# Nanobody replacements against methylglyoxal synthase

The target is methylglyoxal synthase: MVAFAREHVAFLKTCHIVATGTTGQMILDACPELSIRRLKSGPLGGDQQIGALISEGAIDALIFFVDPLSALPHDVDVKALTRLAIVYDIPMALNRATAKAVLRSQTT

The starting nanobody, numbered sequentially rather than by an antibody scheme: QVQLVESGGGLVQPGRSLRLSCAASGYTISKAYMAWYRQAPGKQRELVASIAYYFGDIYADSVKGRFTISRDNGKNTVYLQMNSLKPEDTAVYYCNVRFRGYWGQGTQVTVSS

Co-folded model of the target and the binder:
Amino acid sequence: MVAFAREHVAFLKTCHIVATGTTGQMILDACPELSIRRLKSGPLGGDQQIGALISEGAIDALIFFVDPLSALPHDVDVKALTRLAIVYDIPMALNRATAKAVLRSQTT
Amino acid sequence: QVQLVESGGGLVQPGRSLRLSCAASGYTISKAYMAWYRQAPGKQRELVASIAYYFGDIYADSVKGRFTISRDNGKNTVYLQMNSLKPEDTAVYYCNVRFRGYWGQGTQVTVSS
Repeated sequence: MVAFAREHVAFLKTCHIVATGTTGQMILDACPELSIRRLKSGPLGGDQQIGALISEGAIDALIFFVDPLSALPHDVDVKALTRLAIVYDIPMALNRATAKAVLRSQTT
Repeated sequence: QVQLVESGGGLVQPGRSLRLSCAASGYTISKAYMAWYRQAPGKQRELVASIAYYFGDIYADSVKGRFTISRDNGKNTVYLQMNSLKPEDTAVYYCNVRFRGYWGQGTQVTVSS
């Protein structure tokens, strides 16, 4: 995620970014010019806070990198966010290649 | 069928003001992530301002303090108030729904003595 944010900082500066607490801090440390609202960490309900924002219509794109090679203690939360993004027809990227495509569609 | 129609562009002297309008049809803008972009001759299209539903506005550094983005949900319209215009603001201005791929046709703004 941090490497992706550094690569796309020029575009991301034009966005409001919402992130879980740890991820948001890591991105801010690497890219201090970004506008990031940090939510709770994933284990403390950050993913549920993102889900609430999706249901309120506040999220316009979801980028959530999934590592299928690691056991994730919150893979139920990943499935819940994925379902909400589908229900509300929000552009969603679960890997870097798709995330690049989502961002590229917003440039000329 | 979504349409975004920009209006309010024109030729003005430096230091003057213009207000651009983007009227949307077929799409409700009240919770949308709306933006104004501009493209000057020989330059790449750049973000000028954006307005999000739950978050504050974002402005390009070159227009901060001079331009204001706003929306009127009753008219389903987004505005760009452009004050203290400079020759460097000369461009075609485009309205956009971010992450949905909808663009207007553009309106020309020319700032010249």

Every structure and every effect on binding here is a computed prediction, not a measurement.

## Step 1: Y53F and Y54N

Problem: What follows from replacing two CDR2 tyrosines with phenylalanine and asparagine?

Solution: Predicted affinity is about unchanged, so the starting design stays. N54 gives up the tyrosine's contacts with target L53, E56 and A58. Meanwhile F53 settles against target A58, and binder K31 gains a hydrogen bond to the target's E56 backbone. These gains may offset the loss.

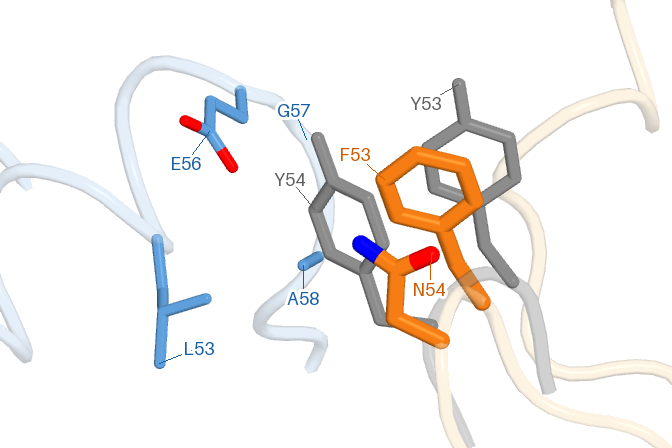
Y53F and Y54N near target L53, E56 and A58, with old side chains gray, new ones orange and target residues blue. Here and below, any dashes link polar atoms that lie close in one sampled model; the discussion ignores those that don't recur across predictions.

## Step 2: I58K

Problem: How does lysine compare with isoleucine at this CDR2 position?

Solution: It comes out ahead in the prediction and is kept. Like isoleucine, it lies against target T14, C15 and H16, but it adds hydrogen bonds to target S35 and the K13 backbone. Its carbon chain probably preserves the packing while its amine reaches polar partners, outweighing a hydrogen bond lost by binder Y33.

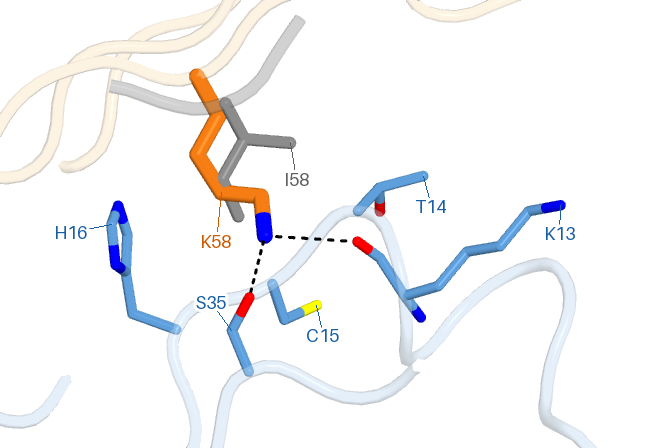
I58K beside target K13, T14, C15, H16 and S35.

## Step 3: R100V

Problem: What happens when this CDR3 arginine becomes valine?

Solution: Predicted affinity falls, so R100 stays. Arginine forms a salt bridge with target D89 and a hydrogen bond to its backbone. Valine's short, nonpolar side chain can make neither and only grazes target Q106.

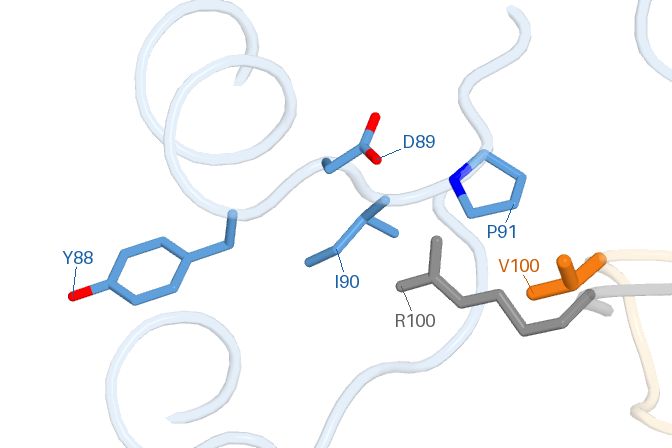
R100V near target Y88, D89 and P91.

## Step 4: R100F

Problem: How does an aromatic ring fare at the same position?

Solution: The predicted effect is negative, and the replacement is dropped. Phenylalanine rests against target P91, but this nonpolar contact apparently cannot repay the loss of both links to target D89.

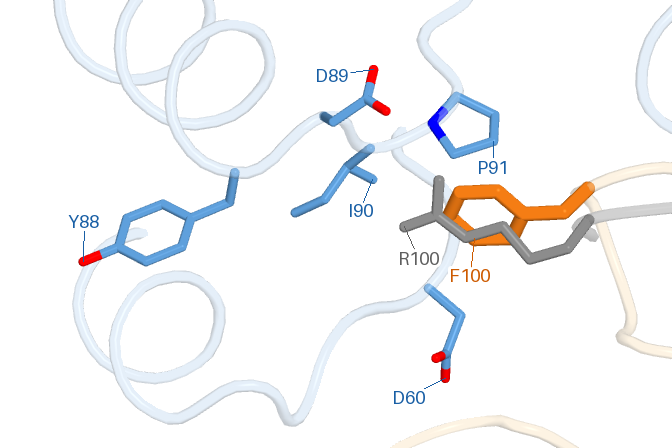
R100F near target D60, D89 and P91.

## Step 5: F55R and F99Y

Problem: What if two phenylalanines change together, to arginine in CDR2 and tyrosine in CDR3?

Solution: The pair comes out far behind in the prediction and is discarded. Binder F55 covers target H16, V18 and A58, while binder F99 nestles among target F11, D60, A61, V102 and Q106. The variant cannot be placed reliably, so its contacts are unknown, and neither replacement can be blamed alone.

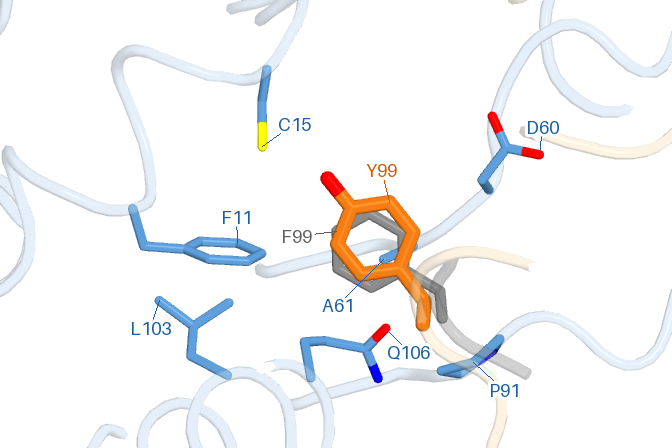
F99Y, overlaid on the earlier design's pose, near target F11, A61 and Q106.

## Step 6: Y33V and Y54F

Problem: What comes of pairing valine in CDR1 with phenylalanine in CDR2?

Solution: Predicted affinity falls sharply, and both tyrosines stay. V33 still touches target D60 but lacks the tyrosine's hydrogen bond to the target's H16 backbone. F54 keeps contact with target A58 and exchanges L53 for E56. The missing bond may matter, though the two effects are not separated.

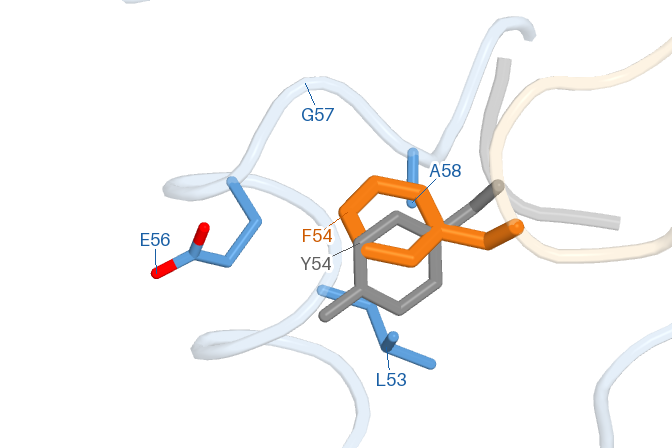
Y54F beside target L53, E56 and A58.

## Step 7: F99E

Problem: What does glutamate do in place of this CDR3 phenylalanine?

Solution: The predicted effect is strongly negative, so F99 remains. No trustworthy arrangement of the complex emerges. A negative charge is probably costly beside the target's nonpolar F11, A61 and V102 and its acidic D60.

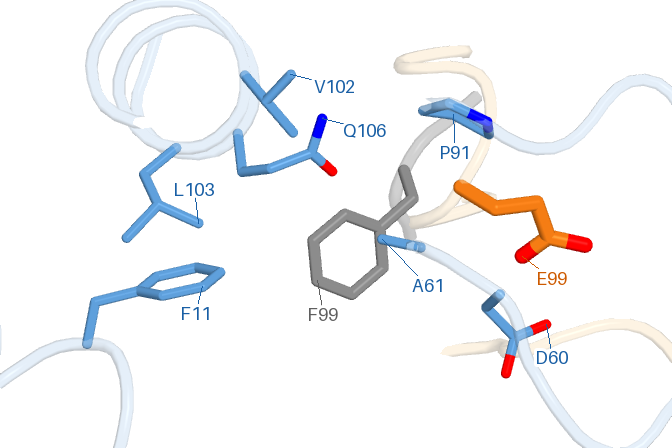
F99E, overlaid on the earlier design's pose, near target F11, D60 and V102.

## Step 8: F99H

Problem: How does histidine's ring compare with phenylalanine's?

Solution: Histidine comes out far behind in the prediction and is not kept. Its contacts are uncertain, but a smaller, more polar ring plausibly fills this largely nonpolar site less well.

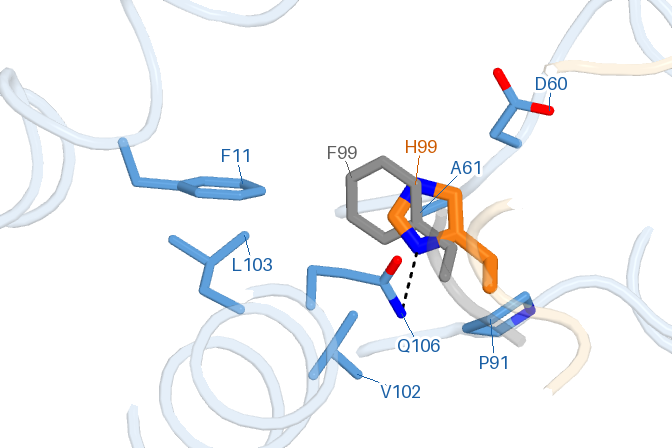
F99H among target F11, A61, V102 and Q106.

## Step 9: S50H

Problem: What happens when this CDR2 serine grows into histidine?

Solution: Predicted affinity falls steeply, so S50 stays. Serine only brushes target T14, whereas H50 hydrogen-bonds to its backbone, as binder Y33 now does too. Binder K58 loses its packing against that threonine. Crowding is possible, but the contacts do not explain so large a fall.

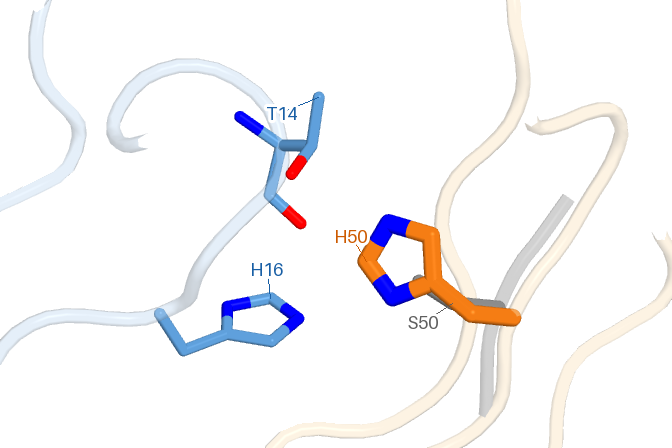
S50H beside target T14 and H16.

## Step 10: F55T

Problem: What is the effect of threonine at this CDR2 position?

Solution: It is strongly negative in the prediction, and F55 is retained. The modelled complex is too uncertain to read, but threonine is probably too small to cover target H16, V18 and A58 as the ring does.

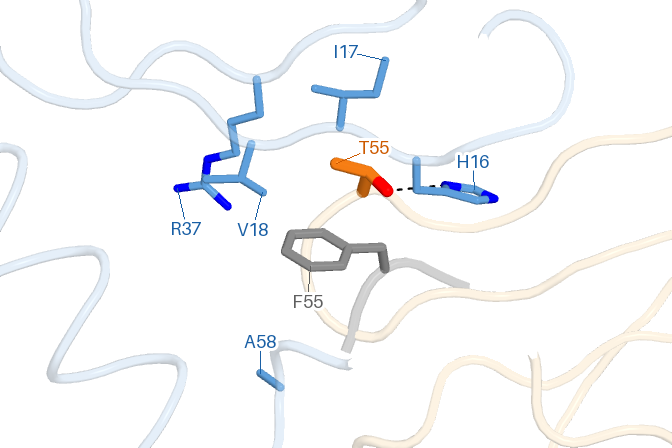
F55T near target H16, V18 and A58.

## Step 11: F99S

Problem: How does serine fare at binder position 99?

Solution: Predicted affinity falls a long way, so phenylalanine stays. The binder finds no dependable placement. As with glutamate and histidine, the likely cause is the loss of a large nonpolar surface against target F11, A61 and V102.

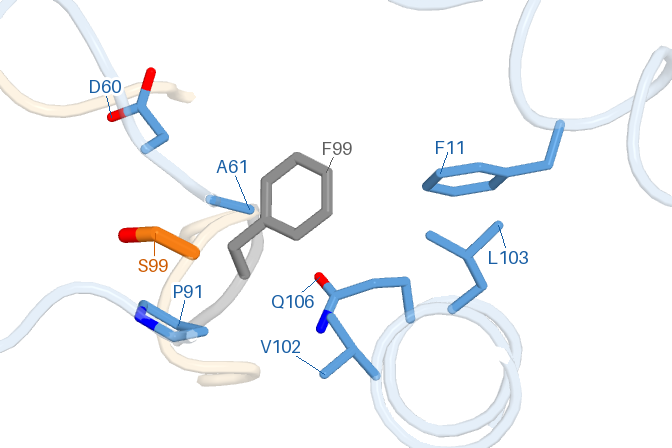
F99S, overlaid on the earlier design's pose, near target F11, A61 and V102.

## Step 12: F55W

Problem: What does tryptophan do at binder position 55?

Solution: Predicted affinity rises, and W55 joins K58 in the best design so far. It keeps contact with target H16, V18 and A58, extends to R37 and L53, and hydrogen-bonds to the A58 backbone. The broader ring, with its NH donor, seems to outweigh losses elsewhere: binder Y54 leaves target L53, binder R98 leaves target F11, and binder R100 loses its salt bridge.

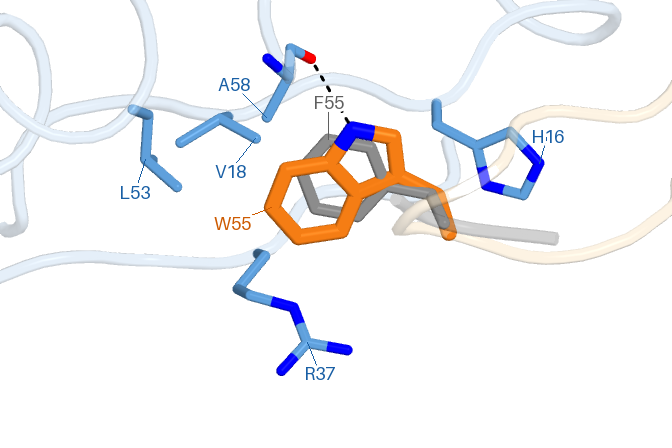
F55W among target H16, V18, R37, L53 and A58.

## Step 13: W55Q

Problem: How does glutamine, another hydrogen-bond donor, compare with tryptophan?

Solution: It comes out far behind in the prediction, so W55 stays. Only the contact with target H16 survives. A flexible amide apparently cannot stand in for a broad, flat ring.

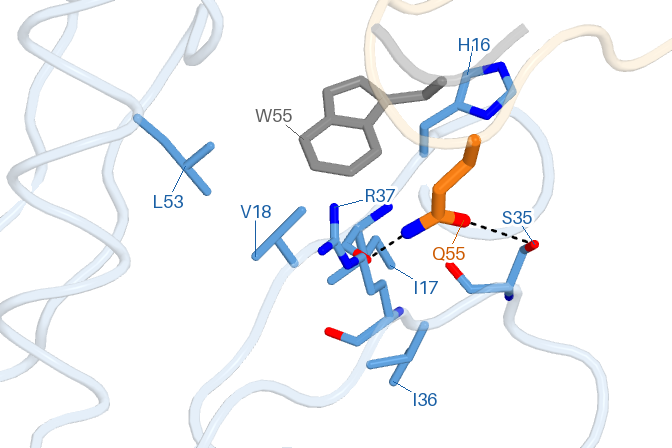
W55Q near target H16, V18, R37 and L53.

## Step 14: W55Y and K58I

Problem: What if binder position 55 takes tyrosine while 58 returns to isoleucine?

Solution: The predicted effect is strongly negative, and neither is kept. Y55 still bonds to the target's A58 backbone but misses R37 and L53. I58 retains its packing without the hydrogen bonds to target K13 and S35. Step 2 suggests that losing lysine contributes, while tyrosine's share is unknown.

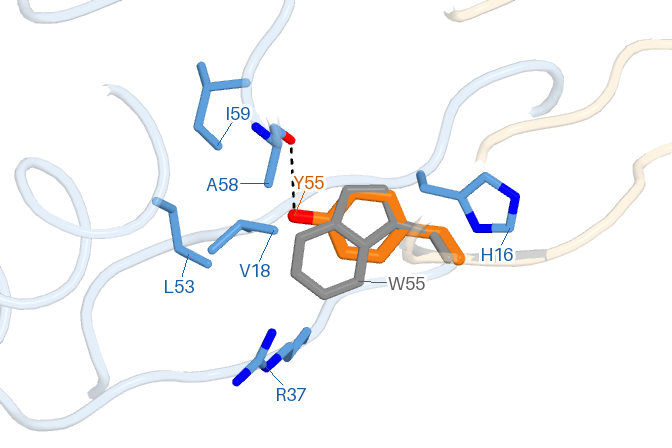
W55Y near target H16, V18, R37, L53 and A58.

## Step 15: Y54K and D57L

Problem: What follows from placing lysine and leucine at these CDR2 positions?

Solution: The pair comes out ahead in the prediction, and both are carried forward. K54 keeps the packing against target E56 and A58, trading a hydrogen bond to the E56 backbone for a salt bridge with its side chain. L57, like the aspartate, only skims target H16. Binder K31 and Y53 also gain contacts with target E56 and A58, respectively. Charge pairing is a plausible cause, but neither replacement is tested alone.

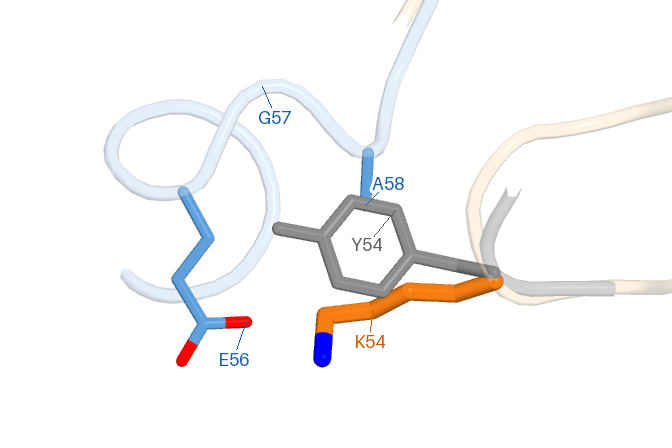
Y54K beside target E56, G57 and A58.

## Step 16: K31Y and K58L

Problem: What happens when lysines in CDR1 and CDR2 become tyrosine and leucine?

Solution: Predicted affinity falls, so both lysines stay. Y31 loses the hydrogen bond to the target's E56 backbone. L58 touches only target T14, giving up K13, C15, H16 and S35, and binder G56 loses its bond to target H16. Either replacement could be responsible.

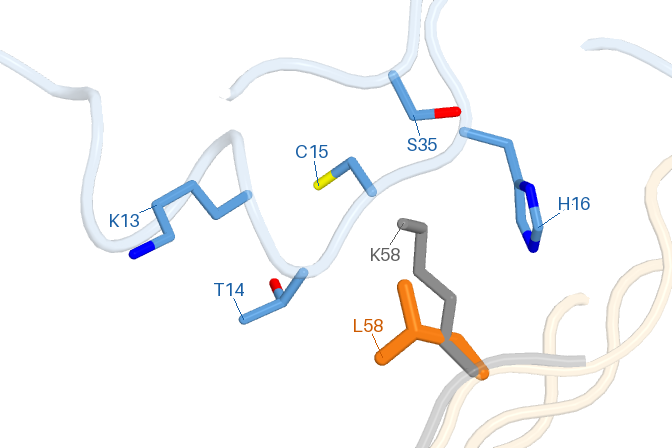
K58L near target K13, T14, H16 and S35.

## Step 17: R100M

Problem: How does methionine, also long and flexible, compare with arginine?

Solution: The predicted effect is negative, and R100 remains. In the best design so far, arginine again has both its salt bridge and its hydrogen bond with target D89. Methionine leans on target P91 instead, suggesting that length without charge or hydrogen bonding is not enough.

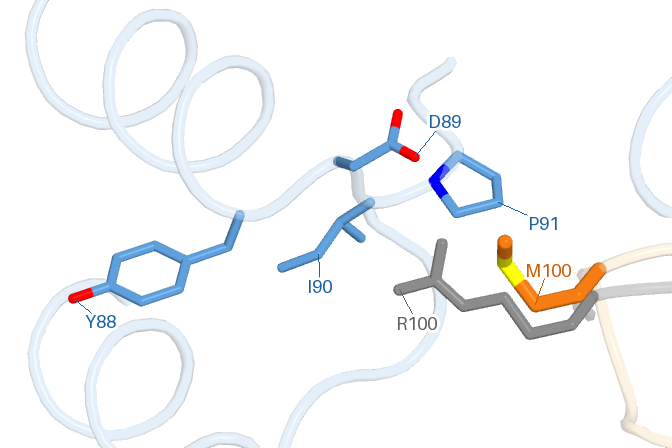
R100M near target D89, I90 and P91.

## The design with Y54K, F55W, D57L and I58K

The best design overall comes out far ahead of the start in the prediction: QVQLVESGGGLVQPGRSLRLSCAASGYTISKAYMAWYRQAPGKQRELVASIAYKWGLKYADSVKGRFTISRDNGKNTVYLQMNSLKPEDTAVYYCNVRFRGYWGQGTQVTVSS

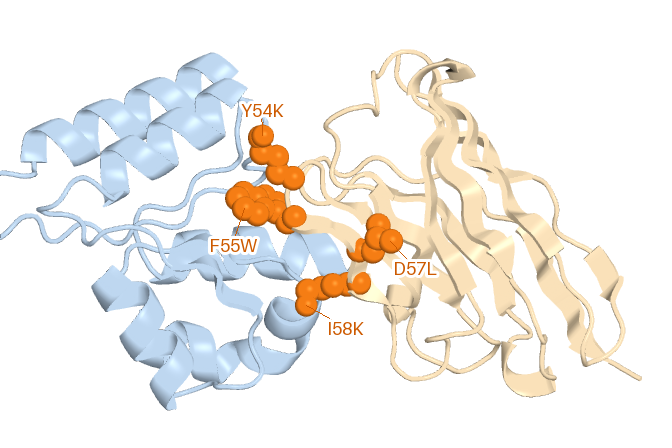
The whole final complex, with the target pale blue, the binder pale orange and the replaced side chains as orange spheres.

For this target, the predictions favor two aromatic anchors on the binder: tryptophan at 55, spanning target H16, V18, R37, L53 and A58, and phenylalanine at 99, against target F11, A61 and V102. Around them they favor long, positively charged side chains: K58 reaching target S35 and the K13 backbone, R100 pairing with target D89 and, less certainly, K54 pairing with target E56. Binder K31, Y33, G56 and R98 supply further modelled hydrogen bonds.

The predictions argue against smaller polar residues at 55 or 99, nonpolar residues at 58 or 100, and histidine at 50, even though it adds a hydrogen bond.